# Side-chain replacements in a nanobody against GerPD

The target is spore germination protein GerPD from Sporosarcina, possibly a single domain of it: MSNTTRPGRNDAPICELLMNLPPLTALTEVVVDGIPFAVTSFININSDTNLAYFLSTVGTTLIVDCDSLSQVSF

The starting binder is a 118-residue nanobody (VHH): EVQLQESGGGLVQAGGSLRLSCAASGSISGYPLSGWYRQAPGKQREVVAVIMSDGSTSYVDSVKGRFTISRDNAKNTVYLQMNSLKPEDTAVYYCNVLDDGRDPYEEWGKGTLVTVSS

The two are predicted to dock like this:
């Protein structure tokens, strides 16, 4: 509830977005370190490791540090 | 490295049930995410259900209330119970387990074919 010791905003707003996004939500694209990847869905995020899991349009799974994400498109 | 084998598919009439199994060659308790996926001919692979290491489950909307994912750590097996099957559930079903260090060259198994006749 309180964040009195934390300067400014959360530096990883995409991580926080994904932690509140329902698993298996349909997506179209994620941008990882400035590189866009076409995806079909957000699978889930592991809050212990900050690893986010996506299914790509070519049928592979992407495992990405959510701190490296700059954009998620629906 | 864990090897996975899907089984339990077959031909079933609409309204029927099947139970898919994903048997692992070793312990799956250390994998934070296990899932079932499916791919119909000419379509993209889609995620169907996932189960996290903490036991939480999630389902794509089209299967909610009909499919149940579970895992049995003693048998190193992930299951998908499929009830009230519909023709649109026809696909090859694949399982996967994901850890923190997945190789970028992912290999999927052969899967198990589920055909639902109308």
């Amino acid at each position: 509830m309180s964040n009195t010791t934390r300067p400014g905003r959360n530096d990883a707003p995409i991580c926080e977005l994904l932690m509140n996004l329902p698993p298996l939500t349909a997506l179209t694209e994620v941008v990882v370190d400035g590189i866009p990847f076409a995806v079909t869905s957000f699978i889930n995020i592991n809050s212990d490791t900050n690893l986010a899991y996506f299914l790509s349009t070519v049928g592979t799974t992407l495992i990405v540090d959510c701190d490296s994400l700059s954009q998620v498109s629906f | 490295e864990v090897q996975l084998q899907e089984s339990g598919g077959g031909l079933v009439q609409a309204g029927g049930s099947l139970r898919l199994s994903c048997a692992a060659s070793g312990s799956i308790s250390g994998y934070p995410l296990s899932g079932w996926y499916r791919q119909a001919p000419g379509k993209q692979r889609e995620v169907v259900a996932v189960i996290m290491s903490d036991g939480s489950t999630s389902y794509v909307d089209s299967v909610k209330g009909r499919f149940t994912i579970s895992r049995d750590n003693a048998k190193n097996t992930v299951y998908l119970q499929m009830n009230s099957l519909k023709p649109e559930d026809t696909a090859v079903y694949y399982c996967n387990v994901l850890d923190d260090g997945r190789d970028p060259y992912e290999e999927w198994g052969k899967g198990t074919l589920v055909t639902v006749s109308s």

Numbering runs sequentially along each chain and follows no antibody scheme. All structures and binding outcomes here are computed predictions, not measurements.

The site is mostly strand surface, including target I43, N44, N46, Y53, L55, G59, T61 and I63, with loop residues P23, L24 and T57. At the start, the binder's CDR1 packs against target I43 and Y53, CDR2 reaches P23, L24, I43 and N44, and CDR3 covers Y53, T61 and I63. Framework residues add packing and hydrogen bonds to the target backbone.

## 1. L98I and D100Q

The predicted effect of L98I with D100Q, judged against the starting design, is a large reduction in binding. In CDR3, L98 spans target Y53, T61 and I63, whereas I98 keeps only Y53, perhaps because it branches closer to the backbone. Position 100 stays peripheral. Binder L33 also loses target Y53, and binder Q44 its hydrogen bond to the T57 backbone.

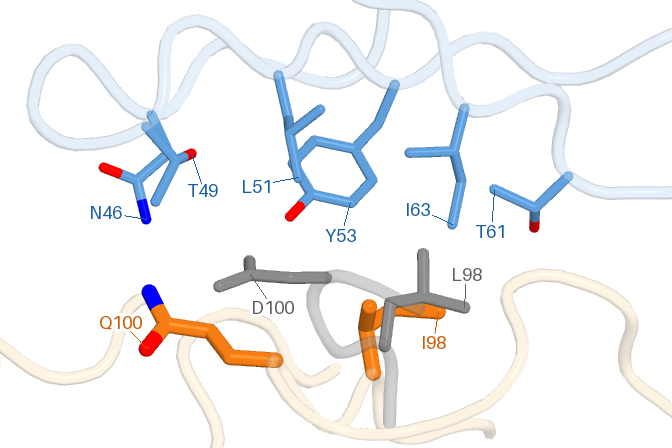
L98I and D100Q near target Y53, T61 and I63, with old side chains gray, new ones orange and target residues blue. Throughout, dashed lines are the polar contacts of just the one model drawn; the text goes by what most predictions agree on, which may be fewer bonds.

## 2. V50I and D100N

The modelled grip of the V50I, D100N variant neither tightens nor loosens appreciably. The larger I50 in CDR2 keeps target L24 and I43 and adds N44, while N100 hydrogen-bonds to target N46. The added contacts bring no clear benefit, and the starting design stays.

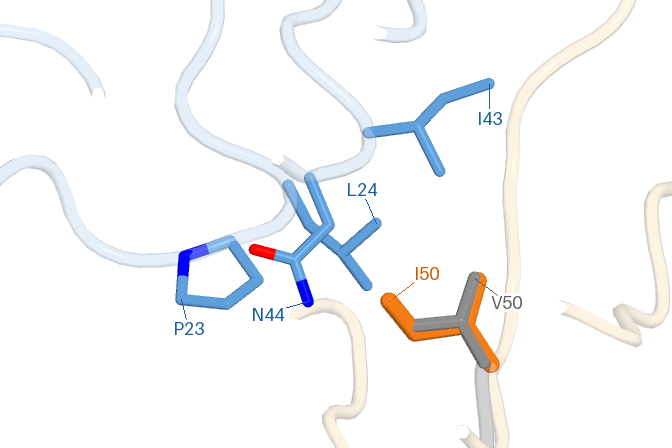
V50I beside target P23, L24, I43 and N44.

## 3. L33R and Y59K

Should the binder carry L33R and Y59K, its predicted affinity falls steeply. The variant has no reliable docked position. L33 in CDR1 normally rests on target I43 and Y53, a plausibly poor setting for a long, charged arginine. Y59 only grazes target L24, but its replacement may also contribute.

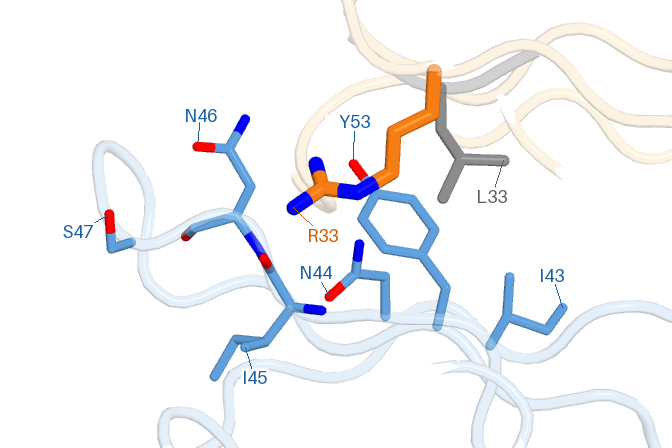
L33R, laid onto the earlier design's pose, near target I43, N44 and Y53.

## 4. P32E and S58G

Flag on P32E with S58G: a large predicted affinity loss. The binding arrangement becomes uncertain. In the starting design, P32 in CDR1 brushes target N46 and Y53, and S58 in CDR2 packs against P23 and L24. Both replacements allow more backbone freedom, which might unsettle the loops.

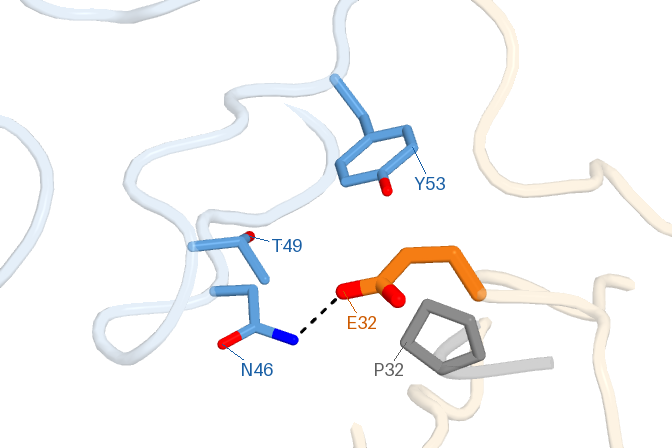
P32E near target N46, T49 and Y53.

## 5. D100E and R102D

The computed effect of D100E with R102D is a reduction in binding. The longer E100 packs against target T49, while D102 gives up the arginine's faint contact with target I63. CDR3 also becomes more negative, though the contacts do not show whether that matters.

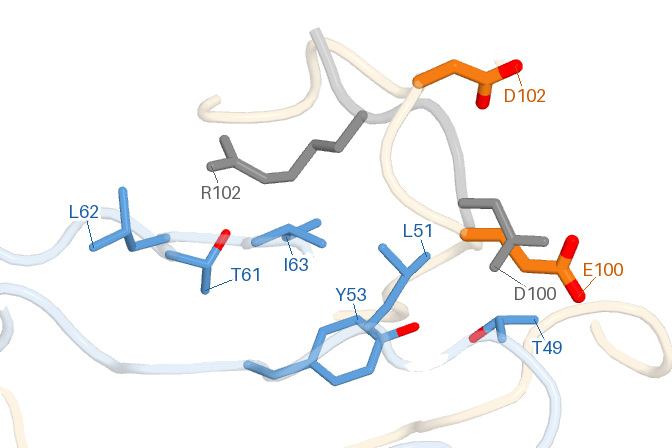
D100E and R102D near target T49, L51, Y53 and I63.

## 6. M52S

The predicted grip of the M52S variant loosens. In CDR2, methionine's packing against target N44 gives way to a serine hydrogen bond, which may not repay the lost bulk. Binder L33 gains contact with N44, but binder Q44 loses its bond to the target T57 backbone.

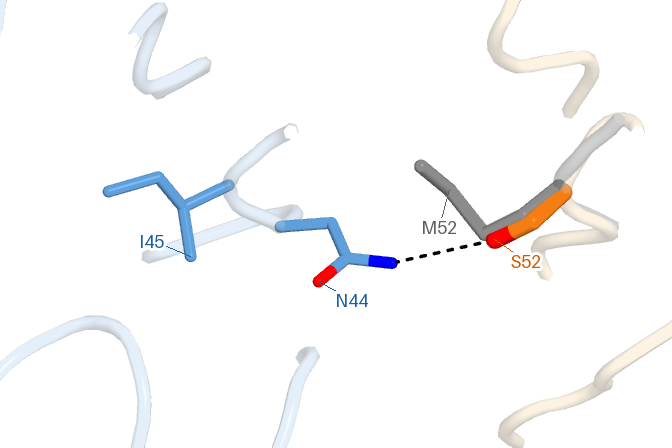
M52S beside target N44 and I45.

## 7. S58A

Should the binder carry S58A, its affinity is expected to fall. Alanine lacks the hydroxyl yet still packs against target P23 and L24, so the local contacts do not explain the drop. Binder L33 shifts from target Y53 toward N44, which may be the cost.

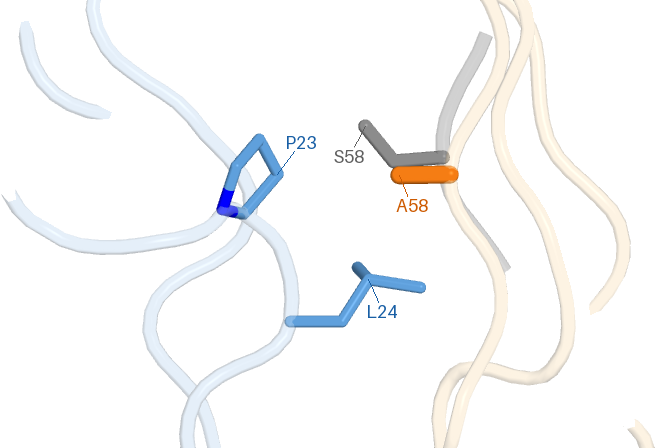
S58A beside target P23 and L24.

## 8. L98Y

Flag on L98Y: a predicted affinity loss. Tyrosine retains the packing on target Y53, T61 and I63 and adds a hydrogen bond to T61, so the contacts alone do not account for it. Together with design 1, this suggests that leucine's shape suits this spot.

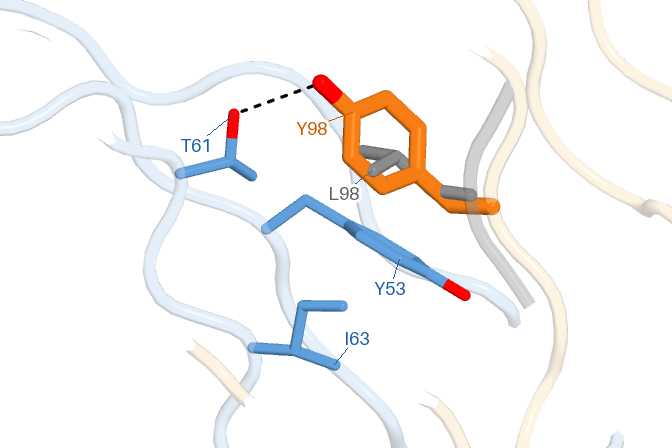
L98Y against target Y53, T61 and I63.

## 9. D100E

The modelled effect of D100E alone is a reduction in binding. Aspartate only skims target T49, L51 and Y53, while glutamate packs against T49 and L51. Pressing a carboxylate against these side chains without a bonding partner may cost more than the packing returns.

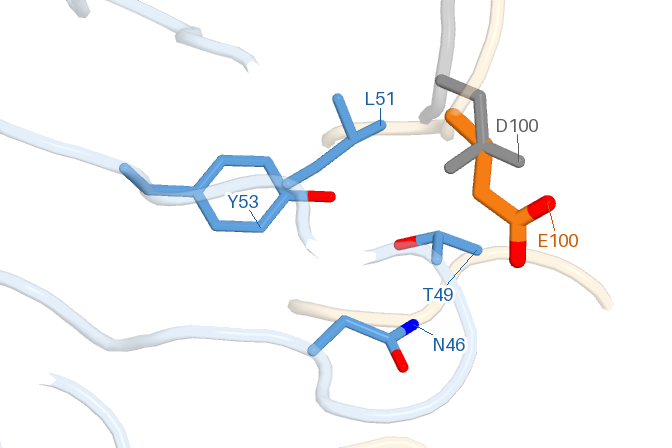
D100E near target N46, T49, L51 and Y53.

## 10. P32L

The predicted grip of the P32L variant loosens sharply. Leucine packs against target Y53, which proline only brushes, but neighbouring binder L33 loses that ring, and the bond from binder Q44 to the target T57 backbone goes too. The leucines may compete for room at Y53.

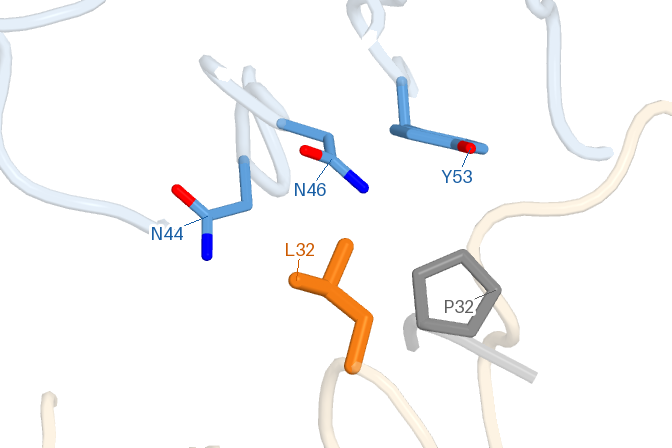
P32L near target N44, N46 and Y53.

## 11. S58A and P104N

Should the binder carry S58A and P104N, its predicted affinity rises. A58 keeps target P23 and L24, and N104 lightly touches target L51 and I63, where proline has no stable contact. At target G59, binder R45 gains packing and binder W108 loses its hydrogen bond.

Since S58A alone is unfavorable, the gain appears to depend on P104N, alone or in combination, perhaps by freeing the CDR3 backbone. Both replacements carry forward in the best design so far.

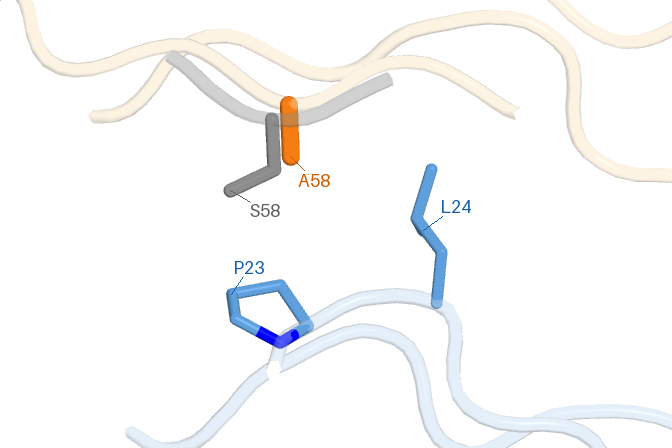
S58A against target P23 and L24.

## 12. L33F and Y105P

Flag on L33F with Y105P: a large predicted affinity loss. No dependable complex emerges. Phenylalanine may crowd the space that L33 occupies against target I43 and Y53. Proline removes a ring that grazes target I63 and constrains CDR3, so either replacement could be responsible.

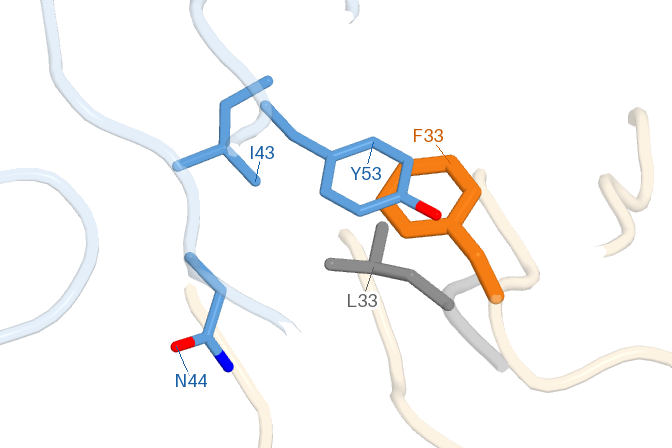
L33F near target I43, N44 and Y53.

## 13. P32G and D99E

The computed effect of P32G with D99E, against the best design so far, is a large reduction in binding. D99 in CDR3 both hydrogen-bonds to and packs against target Y53, but the longer E99 holds no lasting contact. G32 still brushes Y53 but no longer N46.

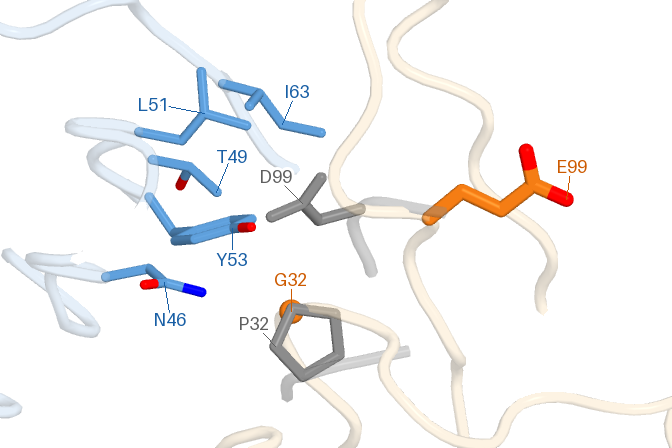
D99E and P32G near target N46, L51 and Y53.

## 14. D99L

The modelled grip of the D99L variant loosens greatly. Leucine cannot make aspartate's side-chain hydrogen bond to target Y53, and it fails to keep the packing as well. As with glutamate, a larger side chain here seems unable to settle against the target.

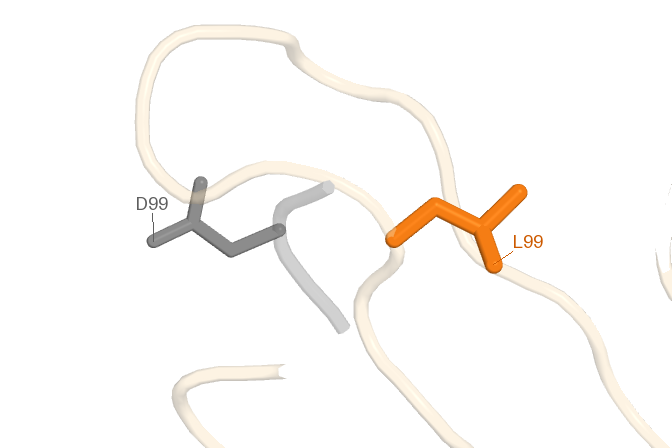
D99L, with the old binder laid onto the new pose and no target residue close enough to draw.

## 15. D99G

Should the binder carry D99G, its affinity is predicted to rise. Glycine hydrogen-bonds to target Y53 through its backbone, although binder E106 loses its packing on target T61 and its bond to that residue's backbone. The acid at 99 is thus dispensable, and small size or flexibility may be what the loop needs. D99G joins the best design so far.

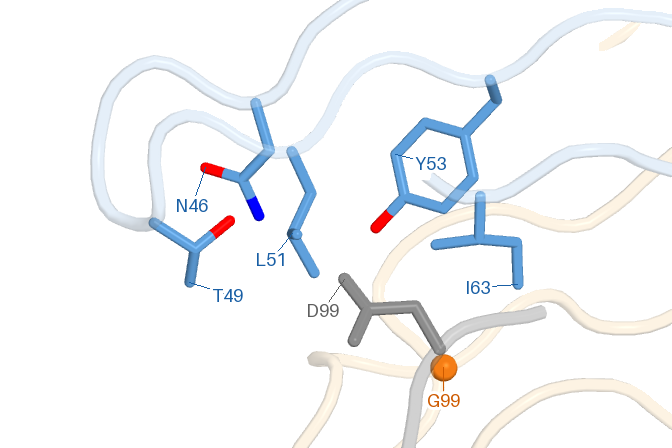
D99G near target N46, L51 and Y53.

## 16. A58Q and Y105I

Flag on A58Q with Y105I: a predicted affinity loss. Q58 packs against target P23 and L24 as alanine does, and I105 grazes target I63 as tyrosine does. The unchanged contacts leave the decline unexplained.

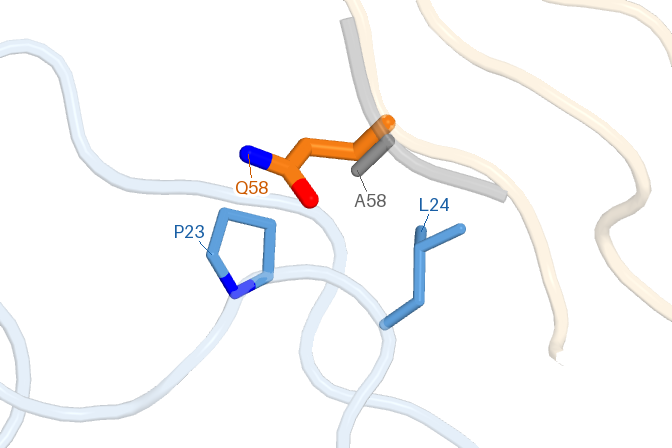
A58Q beside target P23 and L24.

## 17. P32D and L33V

The predicted effect of P32D with L33V is an improvement in binding. D32 hydrogen-bonds to and packs against both target N46 and Y53, which proline only brushes. The smaller V33 keeps Y53 and releases I43. Binder Y105 now packs against target I63, while binder G99 loses its bond to Y53.

A short carboxylate plausibly suits the amide and hydroxyl here, and valine may leave it room, though neither replacement is isolated. Both enter the best design so far.

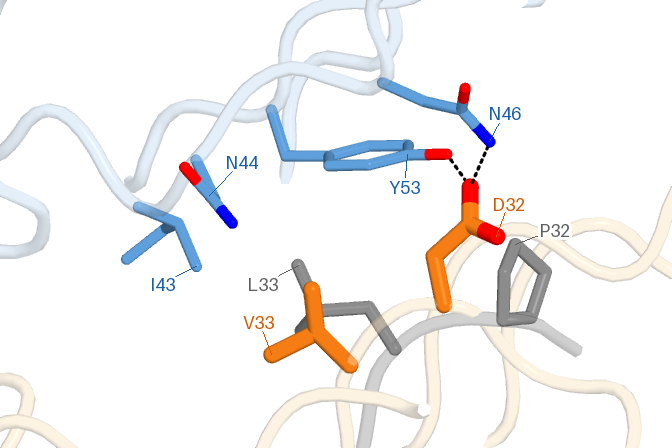
L33V and P32D near target I43, N44, N46 and Y53.

## 18. Y59W

The computed grip of the Y59W variant stays about the same. Like tyrosine, tryptophan only grazes target L24, so the larger ring seems to find little extra surface. Y59 is retained.

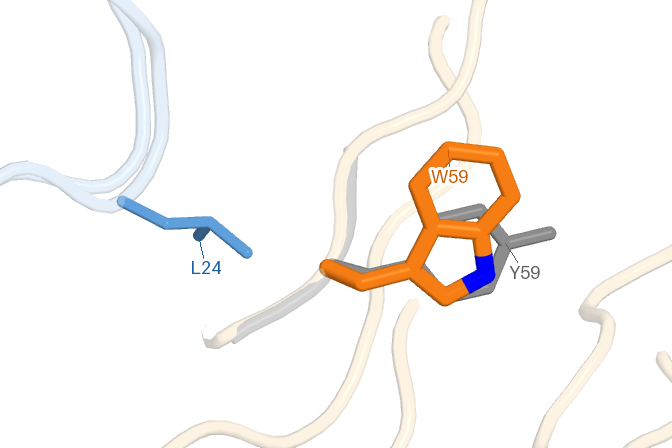
Y59W near target L24.

## The resulting design

The best design overall is design 17, carrying P32D, L33V, S58A, D99G and P104N: EVQLQESGGGLVQAGGSLRLSCAASGSISGYDVSGWYRQAPGKQREVVAVIMSDGSTAYVDSVKGRFTISRDNAKNTVYLQMNSLKPEDTAVYYCNVLGDGRDNYEEWGKGTLVTVSS

It is predicted to bind far better than the starting nanobody, with a confidently modelled interface.

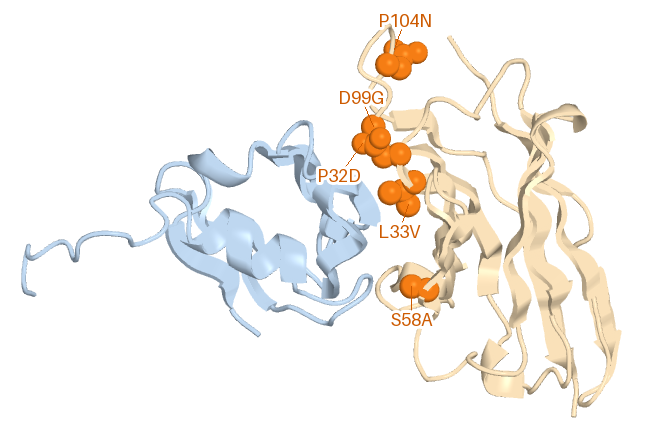
The final complex, with the target pale blue, the binder pale orange and side chains that differ from the start as orange spheres.

## What the target wants from a binder

The predictions favor a binder that surrounds target Y53. Aspartate at binder position 32 supplies hydrogen bonds to Y53 and N46, paired with a compact valine at 33, while leucine at 98 packs against Y53 and T61. CDR3 does best with glycine at 99 and, alongside A58, asparagine at 104. Binder Y105 covers target I63, and E106 bonds to T61.

Elsewhere, small nonpolar side chains at binder 47, 50 and 58 cover the patch formed by target P23, L24 and I43. Binder Y37 rests on target L55, and R45 bonds to the G59 backbone, though these framework positions are never varied.

The predictions disfavor leucine at binder 32 or 99, serine at 52, tyrosine at 98 and glutamate at 100. Arginine or phenylalanine at 33, isoleucine at 98, and glutamate at 32 or 99 are also suspect, but appear only in paired replacements. An added contact is no assurance of better predicted binding, especially when a neighbour loses its hold on target Y53.